User: The target is a DUF3343 domain-containing protein from Bacteroidota, possibly just one domain of it: MEERRVFLFRNIHNVIQGEKAILEKGYWYQIIPVPSNISSECGMCIHIKENDYKFVKHLLETKGIAHSIEII

The starting binder is an antibody Fv: VH: QVQLQQSGAELVRPGASVTLSCKASGYNFATLQIHWVKQTPVHGLEWIGTIGMLFGLTAYNQKFKGKAILTAGKSSSTAYMELRSLTSEDSAVYYCTGPDYDIDYWGQGTLVTVSA VL: DVVMTQTPLSLPVSLGDQASISCRSSQSLLQSNGDNDLHWYLQKPGQSPNLLIYKGSIRASGVPDRFSGSGSGTDFTLKISRVEAEDLGVYFCSQNYRLPLTFGGGTKLEIK

A model of the two together, with the target as the first chain:
């Protein structure tokens, strides 16, 4: 079963900050809707390649961008 | 079903600029990111850059930085690409394409011909 | 950048033949979850590219069983078991493992 690694954010502002940071480092990403079965304060999340997500996690931590990580 | 409808063919003079458009339709579209691709017989398919439709953030292939400017009209679901300072090297078919996530959507292409 | 190399550049066939197209990447496209970020497209004359195979081996919706993809890492193959007239055109591989997105140079499938 192929699942997607996503970053969840508390609000739209954090999504924008996350997208900007990810894009500035040249990572592949997609903005996708959070599935209705996942509790989230923001309806959008960022899909990241499996090999990249640990680097993206570190990047977001370094920039102080609040997030959580799920597989959907 | 998702469709990407591109603007019509352009015949332009060297030194001018042109703006191409790509309108997305299909309300089940899972991602709001558009890529632009150039096709020529000599170089084949080349990725120009990408734009996130929600926030207008862009990334460019370094080869096309300064040549292409990507923008988005969120309310109209339309992505735009401006090609600046046109030369004969810019004559090509230009495609917009949607996310390469699970479904691949390509516009029909826009032919740009740069002629003195 | 990831360099994608396709062979052959031209593949003349008779209808009903098997066809095989190779794509090699300058670095592995294999993700740790087993996905290969290699995709195949067909561009028929006068049309935009259309997705055939994604993640190396998965047929896109509506693509006939005679198309199959195989390989992993850096070496990938597209096979057509019995070429039909509608299969003629230019085949491209592409990668979305990392930016910039890159494409193979294409293989023109044409009648002998």

Where do they meet?

Reply: The heavy chain (HC) rests its CDR-H2 on target Ile12, Ile16, Glu19, Lys20, Leu23 and Met44, while CDR-H3 reaches Trp28. The light chain (LC) meets target Tyr27, Trp28 and Lys49 to Asn51. Numbering is sequential along each chain. All structures and binding changes here are computed predictions rather than measurements.

User: Can you help me understand how HC L54N with HC L57Y affects recognition of the target?

Reply: Predicted recognition looks essentially the same. HC Asn54 lies against target Met44 as leucine did, while HC Tyr57 keeps Glu19 and trades Lys20 for Ile16. Other contacts come and go, and the starting design stays.

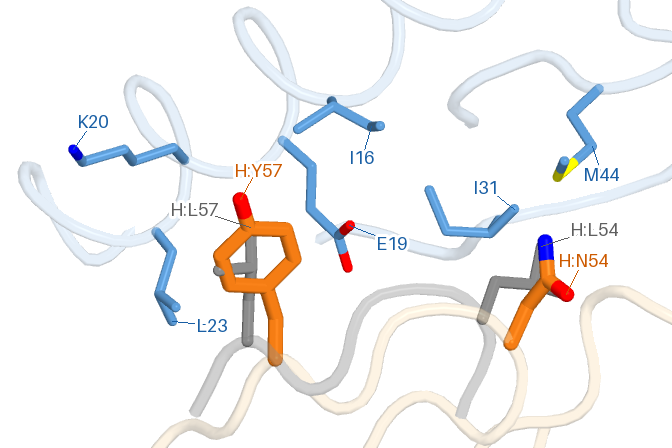
HC L57Y and L54N near target Ile16, Glu19, Lys20 and Met44, with old side chains gray, new ones orange and target residues blue. These views use one predicted model apiece and draw its polar contacts as dashes; the text counts only contacts that most of the models share.

User: Consider HC T31L with LC N96D. Do they raise, lower or preserve binding?

Reply: They raise predicted binding, making this the best design so far. LC Asp96 turns a hydrogen bond with target Lys49 into a salt bridge and adds a backbone hydrogen bond to Trp28. HC Thr31 only grazed the target, and leucine finds no stable contact here. The charge pairing plausibly helps, but neither mutation is tested alone.

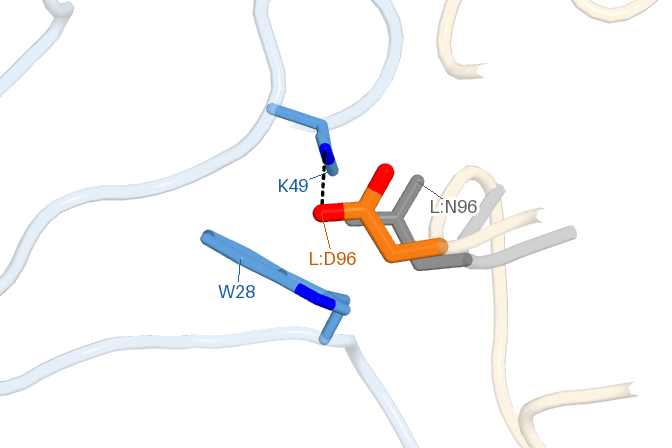
LC N96D with target Trp28 and Lys49.

User: Do HC F29M and HC L57K weaken or strengthen binding?

Reply: They weaken it greatly in the prediction, leaving no reliable pose. HC Phe29 had rested on target Pro33, and HC Leu57 on Glu19 and Lys20. Lysine might be repelled by Lys20, though either mutation could be responsible.

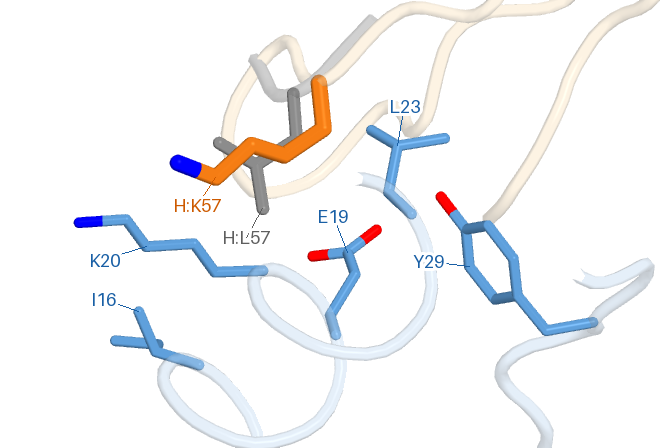
HC L57K near target Ile16, Glu19, Lys20 and Leu23.

User: Could HC L32D with LC S32G boost affinity?

Reply: No, predicted affinity falls. LC Gly32 keeps the backbone hydrogen bond to target Asn51 but loses serine's side-chain bond. HC Leu32 brushed target Ile31 and Ile32, whereas aspartate makes no lasting contact. Either loss may matter, despite a new bond from LC Gln31 to the target's Glu50 backbone.

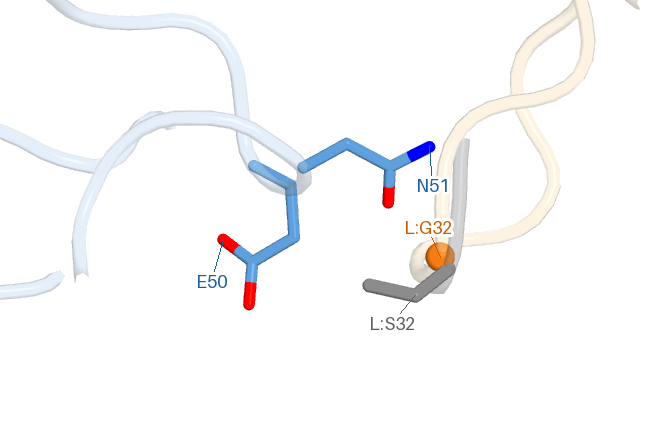
LC S32G with target Glu50 and Asn51.

User: How would you classify HC Q33N: enhancing, neutral or detrimental?

Reply: Detrimental to predicted affinity, and the pose becomes uncertain. HC Gln33 only skimmed target Tyr29, Gln30 and Ile31, so its contacts explain little. A shorter polar side chain may fit this spot poorly.

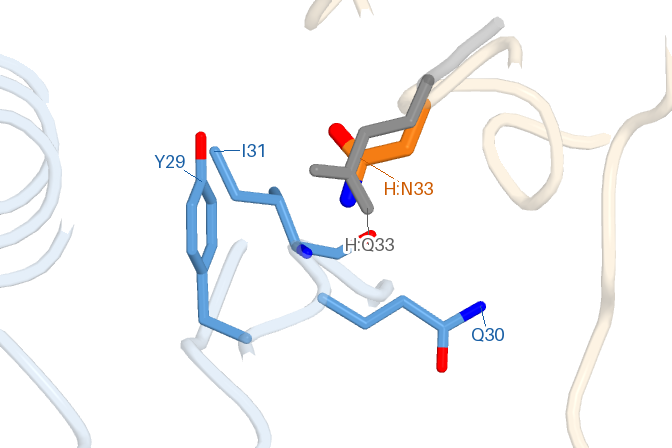
HC Q33N with target Tyr29, Gln30 and Ile31.

User: What happens to recognition with HC D102H and LC Q31D?

Reply: Predicted recognition suffers badly, and no convincing pose remains. Histidine removes the like-charge pairing of HC Asp102 with target Glu2. However, LC Gln31 had lain against target Lys49 and Asn51, bonding to the latter's backbone, and aspartate there may be repelled by Glu50. The two effects can't be separated.

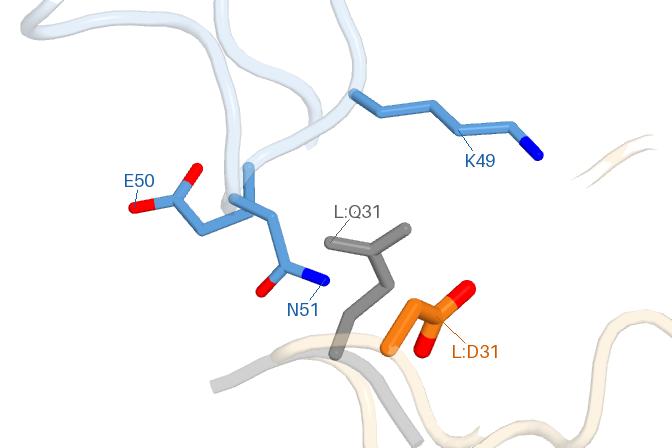
LC Q31D with target Lys49, Glu50 and Asn51.

User: Consider HC L54S with LC D96F. Is binding raised, lowered or preserved?

Reply: Preserved in the model, although the pose shifts. HC Ser54 leaves target Met44, and LC Phe96 gives up the bonds to Lys49 and Trp28. New packing, of HC Phe55 on target Ile31 and LC Leu99 on Gly26, may compensate. The salt bridge therefore seems dispensable, but the best design so far stands.

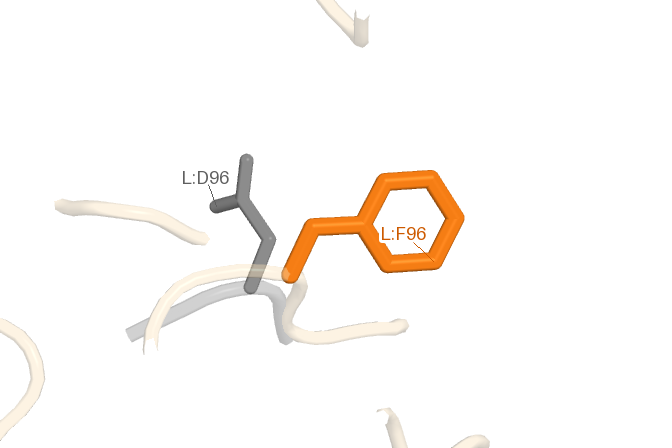
LC D96F, with the old binder laid onto the new pose.

User: Does HC L57D weaken or strengthen binding?

Reply: It sharply weakens predicted binding, with no dependable pose. Leucine covered target Glu19 and Lys20, probably along their hydrocarbon stems. Aspartate offers little greasy surface and brings negative charge toward Glu19.

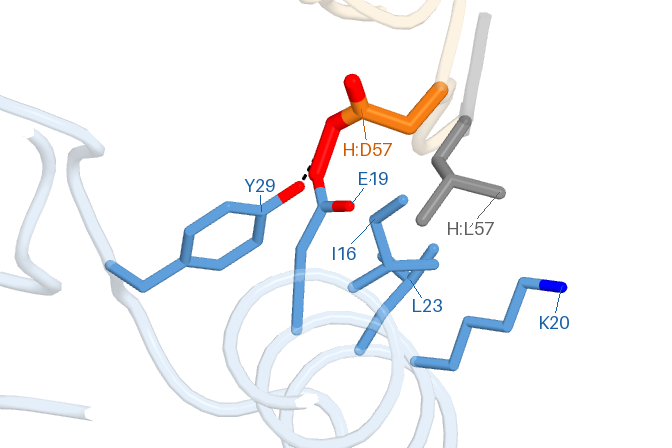
HC L57D near target Ile16, Glu19, Lys20 and Leu23.

User: Could LC L99S boost binding?

Reply: No, it is expected to reduce binding. LC Leu99 sat against target Trp28, while serine holds no consistent contact, presumably being too small and polar to cover the ring.

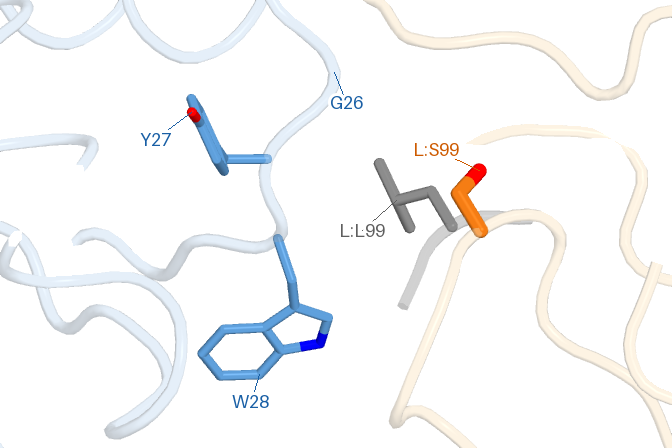
LC L99S with target Gly26, Tyr27 and Trp28.

User: Is HC Q33I with LC Y97R enhancing, neutral or detrimental?

Reply: Strongly enhancing, by prediction, and this becomes the best design so far. HC Ile33 settles on target Tyr29, which glutamine hardly reached. LC Arg97 replaces tyrosine's hydrogen bond to target Asn51 with a salt bridge to Asp52. HC Thr50, Phe55 and Tyr101 also gain contacts, with target Leu23, Val15 and Gln30 respectively, while LC Asn33 leaves Glu50. This mutant alone can't divide the credit.

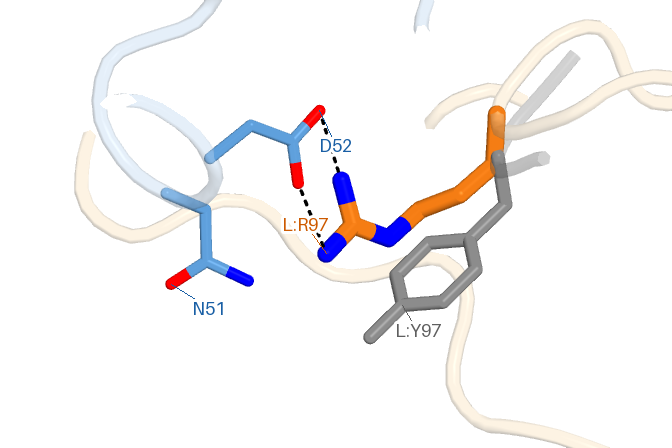
LC Y97R with target Asn51 and Asp52, the old binder laid onto the new pose.

User: I wonder how HC P99A affects recognition.

Reply: Predicted recognition improves, so the alanine joins the best design so far. Proline had no regular contact and alanine merely grazes target Gln30, too little to explain the gain. Removing proline's ring may let CDR-H3 sit more comfortably.

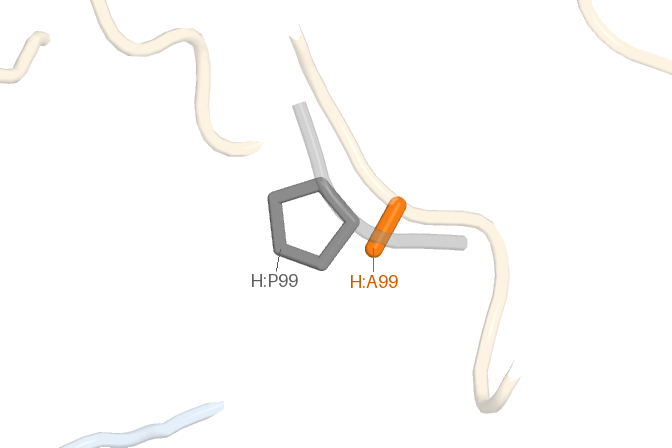
HC P99A in close-up.

User: Consider HC I33N. Does it raise, lower or preserve binding?

Reply: It lowers predicted binding steeply. Asparagine still touches target Tyr29 and even bonds to its backbone, but HC Thr50 loses target Leu23, and HC Tyr101 loses Arg4 and Gln30. A hydrophobic residue here seems to seat its neighbours in a way the extra hydrogen bond cannot replace.

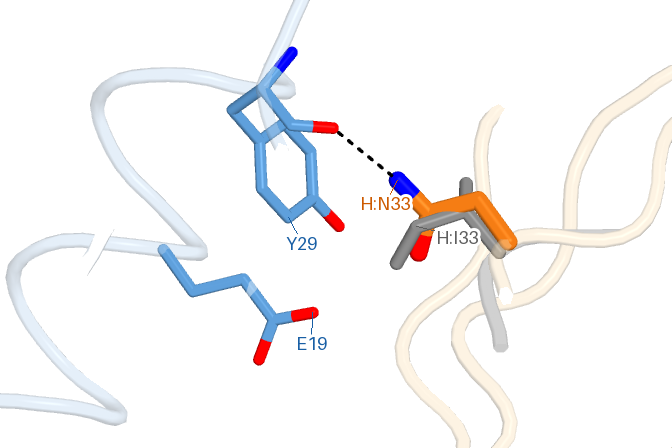
HC I33N with target Glu19 and Tyr29.

User: Do HC F29Y and HC A30S weaken or strengthen binding?

Reply: Neither; modelled binding is steady, and they aren't kept. In this design, neither position holds a contact before or after, so the added hydroxyls probably have little to act on.

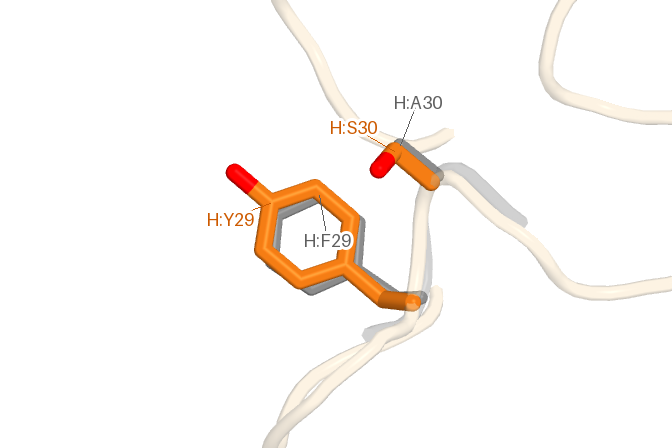
HC F29Y and A30S in close-up.

User: Could HC F55R with LC L99N boost binding?

Reply: No, predicted binding drops heavily and the pose is unresolved. HC Phe55 covered target Ile12 and Ile16, a hydrophobic patch ill suited to arginine. LC Leu99 by now lay against target Gly26, with a bond between their backbones. Either change could do the damage.

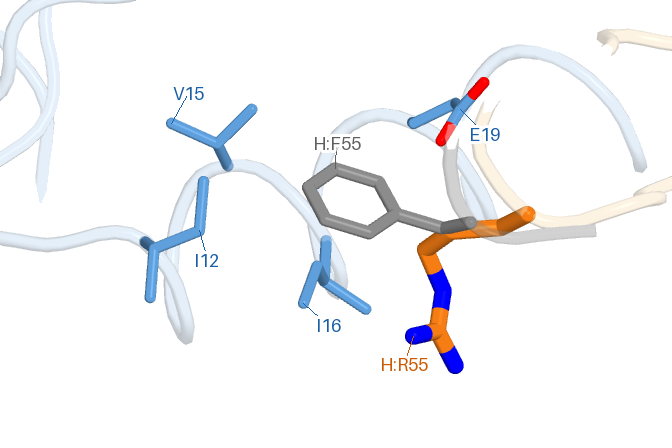
HC F55R with target Ile12, Val15, Ile16 and Glu19.

User: How would you classify HC L31S with LC R97Y?

Reply: Very detrimental to predicted affinity, with no trustworthy pose. HC Leu31 had come to nestle among target Ile31, Ile32, Pro33 and Met44, which serine could hardly cover. LC Tyr97 also cannot form arginine's salt bridge with target Asp52. Their shares of the loss are unknown.

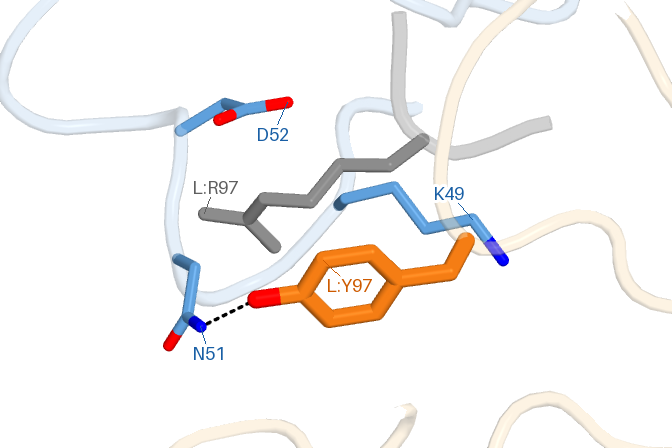
LC R97Y with target Lys49, Asn51 and Asp52.

User: Which design is best overall, and what does this target want?

Reply: The best carries HC T31L, Q33I and P99A with LC N96D and Y97R: VH: QVQLQQSGAELVRPGASVTLSCKASGYNFALLIIHWVKQTPVHGLEWIGTIGMLFGLTAYNQKFKGKAILTAGKSSSTAYMELRSLTSEDSAVYYCTGADYDIDYWGQGTLVTVSA VL: DVVMTQTPLSLPVSLGDQASISCRSSQSLLQSNGDNDLHWYLQKPGQSPNLLIYKGSIRASGVPDRFSGSGSGTDFTLKISRVEAEDLGVYFCSQDRRLPLTFGGGTKLEIK

Its interface is confidently modelled, and its predicted binding is far better than the starting design's.

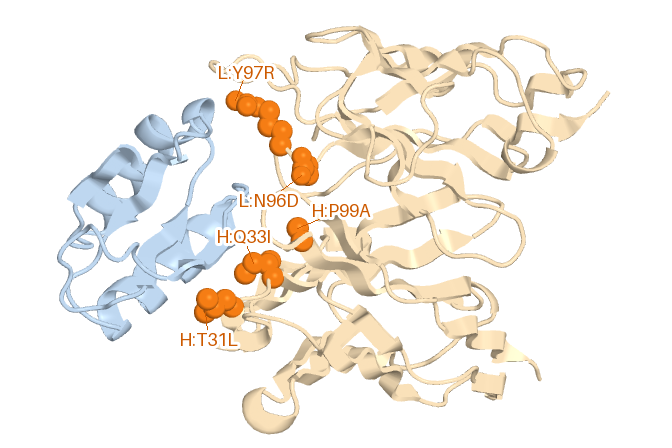
The final complex, with the target pale blue, the binder pale orange and side chains that differ from the start as orange spheres.

The predictions favor hydrophobic HC contacts: Ile33 on target Tyr29, Leu57 over Glu19 and Lys20, Phe55 on Ile12 and Ile16, and Leu31 beside Ile31 to Pro33. Alanine is preferred to proline at HC 99, and leucine to serine at LC 99.

They favor polar LC contacts around target Lys49 to Asp52: Gln31 and Ser32 bonding to Asn51, Arg97 pairing with Asp52, and Asp96 with Lys49, though that last pairing appears replaceable. Support for these, and for HC Leu31 and Phe55, comes only from double mutants.

HC 29, 30 and 54 appear to tolerate some change. The clearest things to avoid are asparagine at HC 33, aspartate at HC 57 and serine at LC 99, and probably any charge on the hydrophobic contacts of CDR-H2.